Biochemist: The target is a blue (type 1) copper domain-containing protein from unclassified Gemmatimonadota: MPLHLKRFAPWFHGAGRTSVPPAAVAGVAADVRMAIYKFGTDSVTIAAGQAVRWINDDPVEHTVTFDGTEGGSPVLPHNGTFIHRFDKPGRYTYHCTPHPFMKGVVIVK

The starting binder is a nanobody, numbered sequentially along its chain: EVQLVESGGGLVQAGESLRLSCAASGSISDALLVGWYRQPPGKQREGVAAIFRSGIEHYAESVKGRFAISKANAKNTVYLQMNSLRPEDTAVYYCKVVDRDGQYWGQGTQVTVSS

Modelled complex:
Amino acid sequence: MPLHLKRFAPWFHGAGRTSVPPAAVAGVAADVRMAIYKFGTDSVTIAAGQAVRWINDDPVEHTVTFDGTEGGSPVLPHNGTFIHRFDKPGRYTYHCTPHPFMKGVVIVK
Amino acid sequence: EVQLVESGGGLVQAGESLRLSCAASGSISDALLVGWYRQPPGKQREGVAAIFRSGIEHYAESVKGRFAISKANAKNTVYLQMNSLRPEDTAVYYCKVVDRDGQYWGQGTQVTVSS
């Protein structure tokens, strides 16, 4: 019996069998909480093909806005989340648009 | 620009209480946030407690029920009451203020909790 309590949250389990190509989708490798006007882990490192999930714990709106051409999240309300997959190695800096002093970086190896 | 000076840190025994103060050089009555972060040894700075302009308070799960944030606008001072201290609370504690122009940090005060 796999330790599915330690595996994660996901989208899955019990849904249609074999219709999902699991090896083609990397799961969330890191959570970044936006709390107290800060990205809580403002520097995270992941492997190419993995994703980061941002969660807004603040009672105010925030965004994840990439400084390059990657775009970003919509406006995230309290408890709003945003997931982004990074397919290419690189250094991806970002900020919160309404609060540009909030800054972070994803390092993709 | 707002300057922040923390005080009240020190060495205490597990289970004891400590009160931190953060004196601001300017008004904090219109701040978007006043709050406290801490940096445990060898770890990244993490949020502890905050008061948003709306009056909503936020606490890290590890300190809920033990720590209480408050502010005295007339004194331009933010407080952190820390009760039932644990060795895991050992860190440099930083005051933070956010206003429309940016964010400001104090220089930090050391809190050491011995078992």

Structural biologist: All structures and binding outcomes here are predictions, without experimental backing.

Biochemist: With L32V+F52Y, is the binder predicted to hold the target more firmly?

Structural biologist: No, less firmly. In the starting design, our template, Phe52 of CDR2 rests against target Tyr37, Asp58 and Pro59, while Leu32 of CDR1 grazes that same tyrosine. The candidate has no reliable placement. The added hydroxyl may fit poorly, but the shorter valine could also matter.

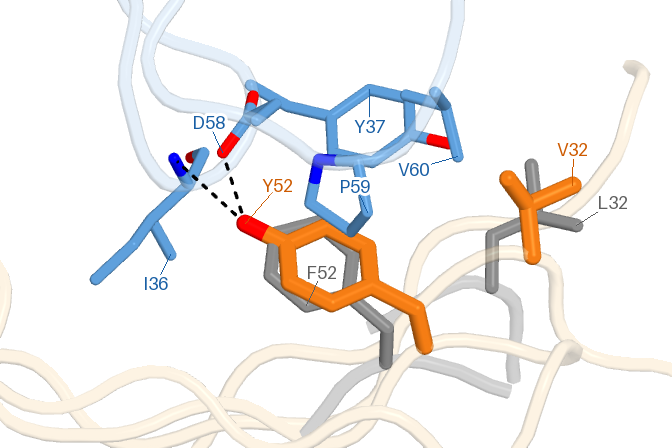
L32V+F52Y near target Tyr37, Asp58 and Pro59, with old side chains gray, new ones orange and target residues blue. These views use one predicted model apiece and draw its polar contacts as dashes; the description keeps to bonds found in a majority of the models.

Biochemist: Would H58Y+K96M be a step backward?

Structural biologist: Yes, predicted binding worsens. Binder Lys96, in CDR3, hydrogen-bonds to the backbone of target Ile36 and Tyr37, whereas binder His58, in CDR2, only brushes target Ile36 and Asp57. Methionine's side chain cannot donate those bonds, which may be why no convincing complex emerges.

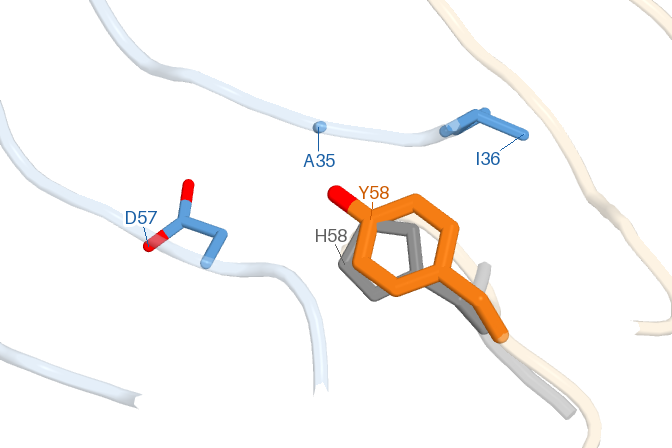
H58Y beside target Ala35, Ile36 and Asp57.

Biochemist: Does F52W+G102D raise, lower or preserve predicted binding?

Structural biologist: It lowers it, leaving the docking uncertain. Tryptophan enlarges the ring facing target Tyr37, Asp58 and Pro59. Aspartate adds charge where CDR3's Gly102 skims the nonpolar target Phe101. Either could be responsible.

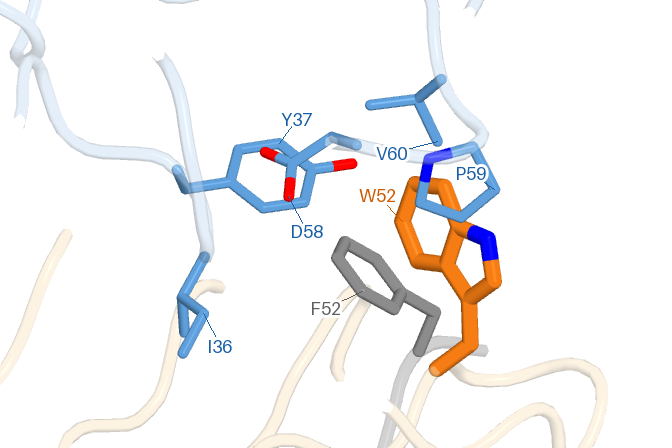
F52W overlaid on the template's pose, near target Tyr37, Asp58 and Pro59.

Biochemist: Does F52G+G102Y sacrifice binding strength in the model?

Structural biologist: Yes, modelled strength drops, and no clear binding mode remains. Glycine removes the ring that covers target Tyr37 and Pro59, plausibly a costly loss. Tyrosine at binder position 102 also adds bulk and restricts the backbone near target Phe101.

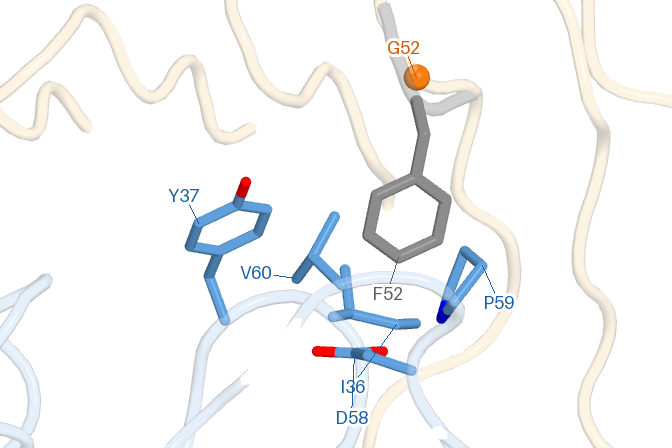
F52G overlaid on the template's pose, near target Tyr37, Asp58 and Pro59.

Biochemist: How should K96S+V98T rank against the template?

Structural biologist: Below it in predicted binding, with no dependable pose. Serine is probably too short to reach the target backbone as Lys96 does. Threonine keeps the shape of CDR3's Val98 but brings a hydroxyl to its contact with the aromatic target residues Tyr37 and Phe101.

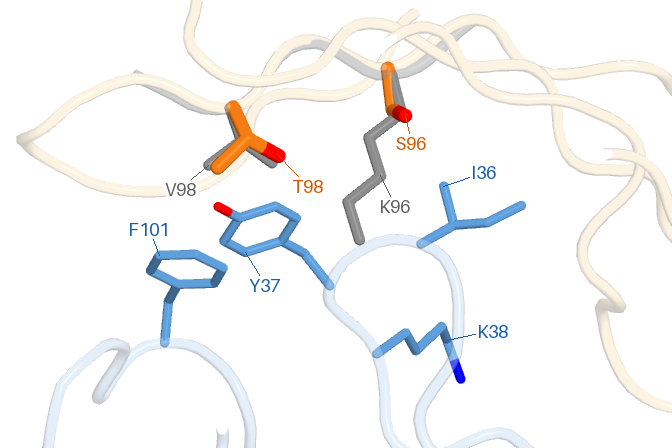
K96S+V98T overlaid on the template's pose, near target Ile36, Tyr37 and Phe101.

Biochemist: Would A50K+G102I give a firmer predicted grip?

Structural biologist: No, a looser one. The small Ala50 of CDR2 sits against target Ile36, where a long, charged lysine may be hard to accommodate. Isoleucine could also strain CDR3 near target Phe101. The candidate cannot be placed well enough to tell.

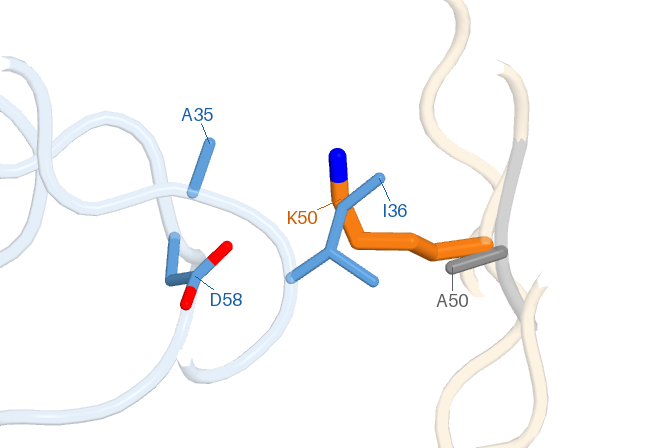
A50K overlaid on the template's pose, near target Ala35, Ile36 and Asp58.

Biochemist: Would L32G+V98F set this binder back?

Structural biologist: Yes, computed binding worsens, and the interface becomes ill defined. Glycine gives up a light touch on target Tyr37 and may loosen CDR1. Phenylalanine may be too large for valine's place against target Tyr37 and Phe101, despite being hydrophobic.

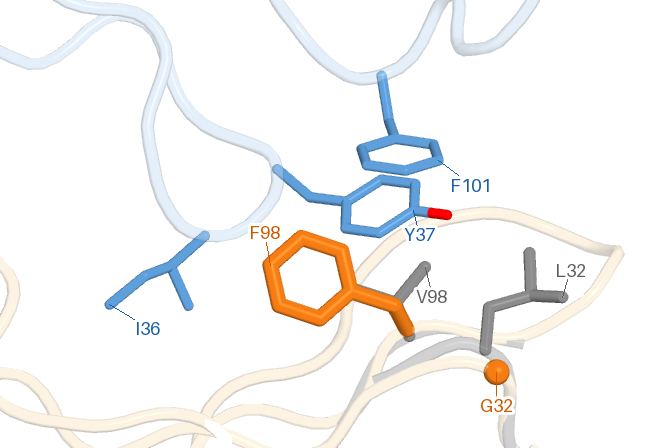
L32G+V98F overlaid on the template's pose, near target Tyr37 and Phe101.

Biochemist: Is I56V+G102V expected to raise, lower or preserve binding?

Structural biologist: To lower it. Ile56 of CDR2 leans on target Pro59, and valine offers slightly less reach. Replacing binder Gly102 with a branched residue may constrain its loop. Without a credible pose, the contacts cannot say which matters.

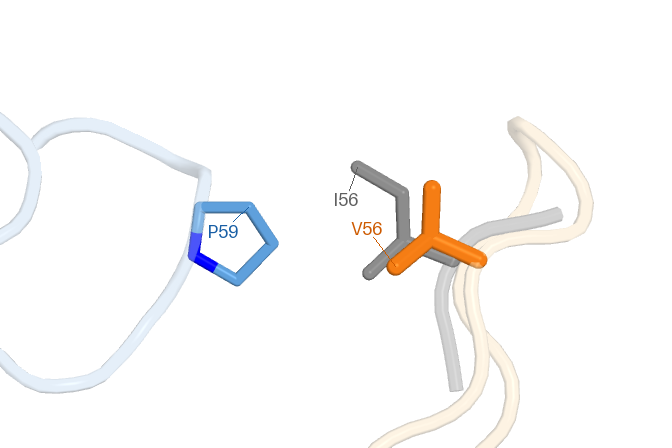
I56V overlaid on the template's pose, beside target Pro59.

Biochemist: Does F52L+I56D cost any predicted strength?

Structural biologist: Yes, it does, and the binder has no settled position. Both original side chains meet the nonpolar ring of target Pro59. Leucine lacks phenylalanine's flat face, and aspartate brings a charge that is costly to bury, so that shared patch probably suffers.

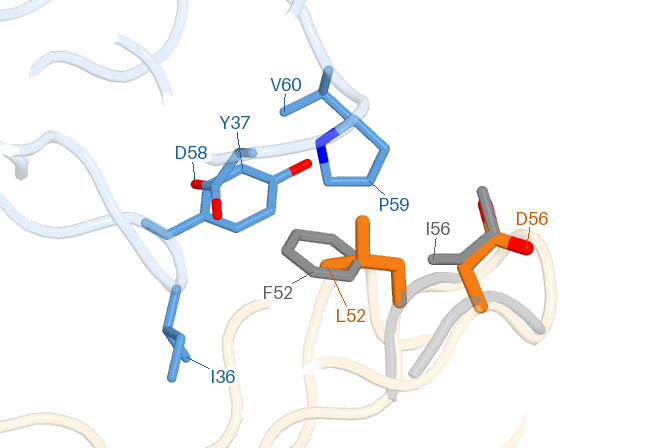
F52L+I56D overlaid on the template's pose, near target Tyr37, Asp58 and Pro59.

Biochemist: Where does F52N+I56V stand relative to the template?

Structural biologist: Below it in modelled binding. A polar amide replaces the ring against target Tyr37, Asp58 and Pro59, and valine trims the neighboring contact with that proline. Reduced hydrophobic coverage is a reasonable inference, though the new contacts are unresolved.

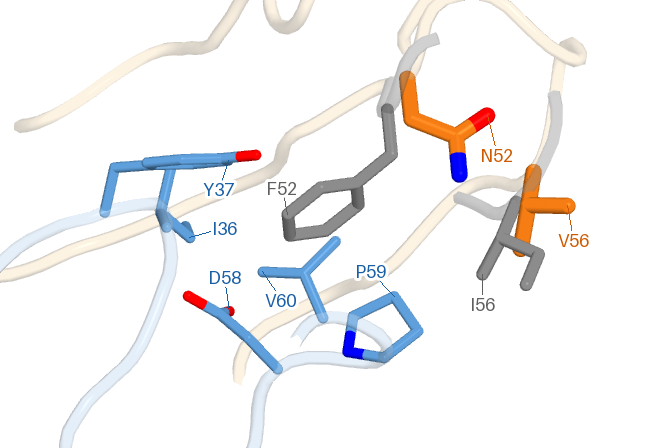
F52N+I56V overlaid on the template's pose, near target Tyr37, Asp58 and Pro59.

Biochemist: With L33Y+F52Y, is the binder expected to hold on more tightly?

Structural biologist: No, less tightly. Leu33 of CDR1 nestles against target Ile36 and Tyr37, and a tyrosine might crowd them. But both candidates carrying F52Y lack a trustworthy pose, so that substitution is also suspect.

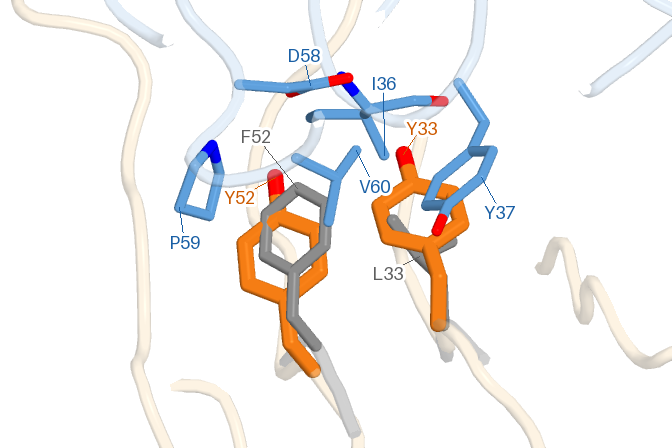
L33Y+F52Y overlaid on the template's pose, near target Ile36, Tyr37 and Pro59.

Biochemist: Would H58L+V98R be a step backward?

Structural biologist: Yes, predicted binding weakens, with no clear docking. Arginine puts length and charge where binder Val98 meets target Tyr37 and Phe101. That seems more disruptive than altering binder His58's glancing contact with target Ile36 and Asp57, but the effects are not separated.

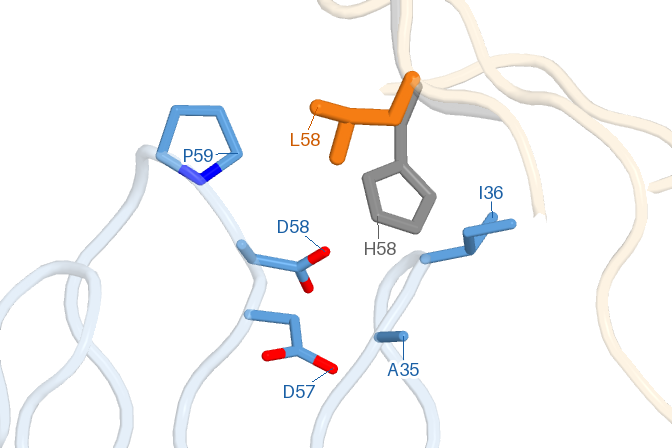
H58L overlaid on the template's pose, near target Ile36 and Asp57.

Biochemist: Does I56Y+H58R move computed binding up, down or nowhere?

Structural biologist: Down. Both substitutions enlarge CDR2 side chains, one facing target Pro59 and the other near target Ile36 and Asp57. Arginine could in principle pair with that aspartate, but no reliable structure supports this, and the cause of the loss is unclear.

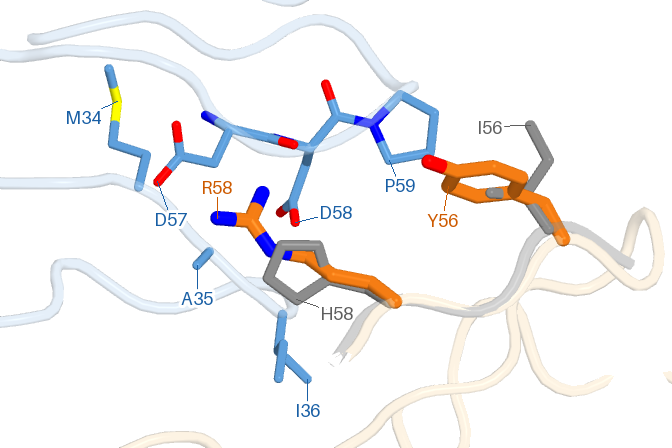
I56Y+H58R overlaid on the template's pose, near target Ile36, Asp57 and Pro59.

Biochemist: Does L33D+F52N sacrifice predicted strength?

Structural biologist: No, it is roughly preserved, in a different pose. Where binder Leu33 lies against target Ile36 and Tyr37, Asp33 hydrogen-bonds to target Tyr37 and His99 and still presses on the tyrosine. Binder Asn52 keeps no steady contact. The new polar bonds may offset the lost phenylalanine packing, but the starting design remains the template.

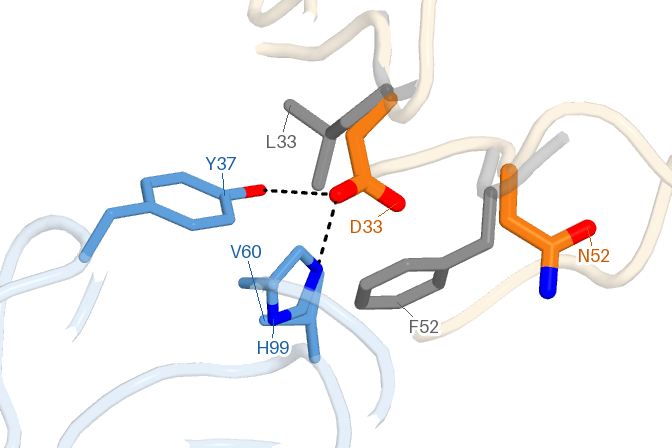
L33D+F52N near target Tyr37, Val60 and His99, with the old binder overlaid on the new pose.

Biochemist: How should L33K+F52T rank against the template?

Structural biologist: Below it in predicted binding, without a convincing placement. Hydrophobic side chains facing target Ile36, Tyr37 and Pro59 again become polar. Presumably lysine and threonine cannot support the alternative arrangement available to aspartate and asparagine.

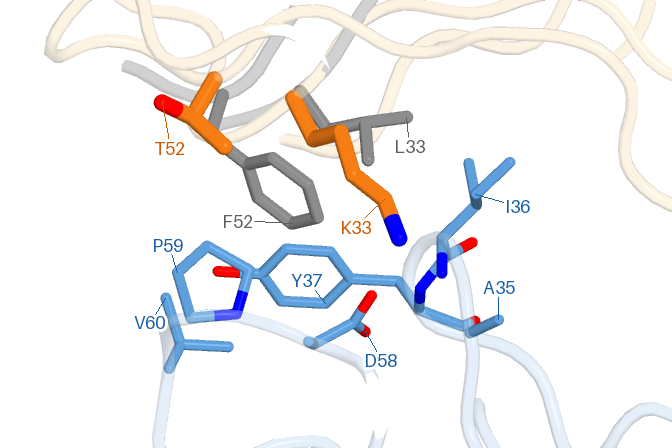
L33K+F52T overlaid on the template's pose, near target Ile36, Tyr37 and Pro59.

Biochemist: With Y59L+K96R, is the binder predicted to hold the target more firmly?

Structural biologist: Yes, more firmly, and this becomes the template. Binder Arg96 keeps lysine's hydrogen bonds to the backbone of target Ile36 and Tyr37 and adds packing against that tyrosine, a dual role suited to its flat guanidinium group. The pose shifts, and the binder's own framework Tyr37 loses its bond to the backbone of target Ala35. CDR2 position 59 has no steady target contact before or after, so arginine is the likelier contributor, although leucine could act indirectly.

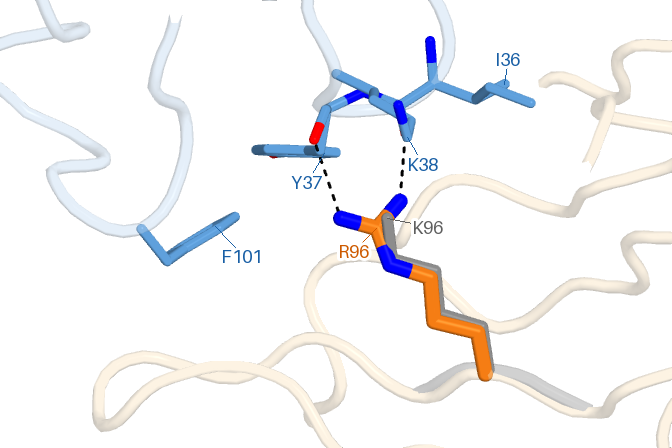
K96R near target Ile36, Tyr37 and Lys38, with the old binder overlaid on the new pose.

Biochemist: Would L33I+V98L set the new template back?

Structural biologist: Yes, predicted binding is far worse, and no dependable pose remains. Binder Leu33 and Val98 both touch target Tyr37, with the former also meeting target Ile36 and the latter target Phe101. The replacements stay hydrophobic but change branching or length, suggesting that exact shape matters at one or both positions.

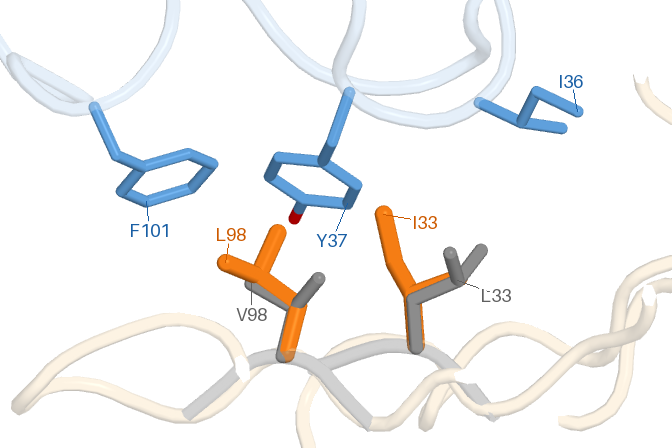
L33I+V98L overlaid on the template's pose, near target Ile36, Tyr37 and Phe101.

Biochemist: Does E57I+Q103E raise, lower or preserve predicted binding?

Structural biologist: It raises it, and both substitutions join the template. CDR2 position 57 makes no consistent target contact either way, and Glu103 in CDR3 lies against target Phe101 as glutamine does. Binder Arg96 now also presses against target Lys38, bringing like charges together. Glutamate might ease that repulsion, but the contacts do not really explain the gain.

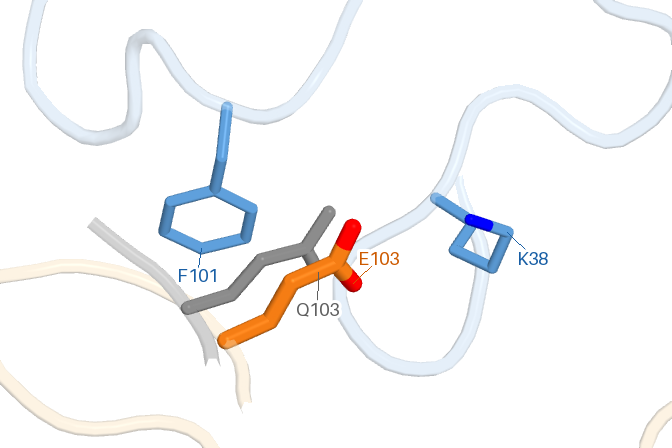
Q103E beside target Lys38 and Phe101.

Biochemist: Does L32W+H58W give up any modelled strength?

Structural biologist: No, modelled strength improves, and both are kept. In the current template, binder Leu32 already rests on target Tyr37, and binder His58 on target Ile36. Trp32 retains its partner and also reaches target His99, while Trp58 stays on the isoleucine. The pose shifts, and framework Tyr37 loses its bond to the backbone of target Ile36. Broader coverage by the indole rings may outweigh that loss, though neither can be credited alone.

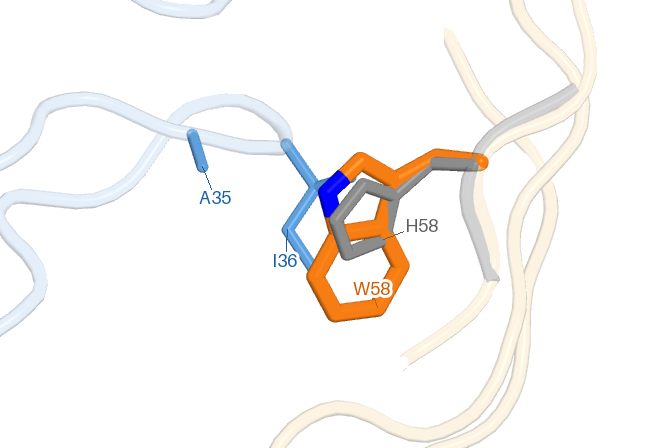
H58W near target Ala35 and Ile36, with the old binder overlaid on the new pose.

Biochemist: Which design comes out best overall?

Structural biologist: The one carrying L32W+E57I+H58W+Y59L+K96R+Q103E. Its predicted binding is far better than the starting design's, although confidence in its interface is only moderate. Its sequence is: EVQLVESGGGLVQAGESLRLSCAASGSISDAWLVGWYRQPPGKQREGVAAIFRSGIIWLAESVKGRFAISKANAKNTVYLQMNSLRPEDTAVYYCRVVDRDGEYWGQGTQVTVSS

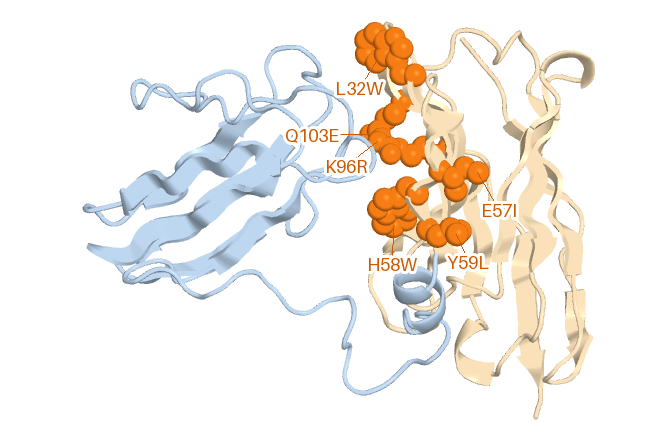
The final complex, with the target pale blue, the binder pale orange and side chains that differ from the start as orange spheres.

Biochemist: What does this target want from a binder?

Structural biologist: The predictions favor a closely fitted, mostly hydrophobic surface over the target's loops, centered on its Ile36 and Tyr37 and extending to its Pro59, His99 and Phe101. On the binder, that means aliphatic Leu33 and Val98, a small Ala50, and aromatic Phe52 with Ile56 covering the target's proline. Framework Tyr37 adds packing against target Ile36 and Lys38.

At binder position 96 they favor a long hydrogen-bond donor that reaches the target backbone, with arginine in the best design. They also favor tryptophans at binder positions 32 and 58, and Glu103 beside target Phe101 together with Ile57. Every gain comes from paired substitutions, so these individual preferences are inferences.

The predictions discourage reshaping the central hydrophobic residues, even conservatively, shortening or removing the donor at 96, or replacing binder Gly102, which is only ever changed alongside another contact residue. Polar or charged replacements in the hydrophobic patch generally fare worse too. The exception, L33D+F52N, takes a different pose and only matches the starting design.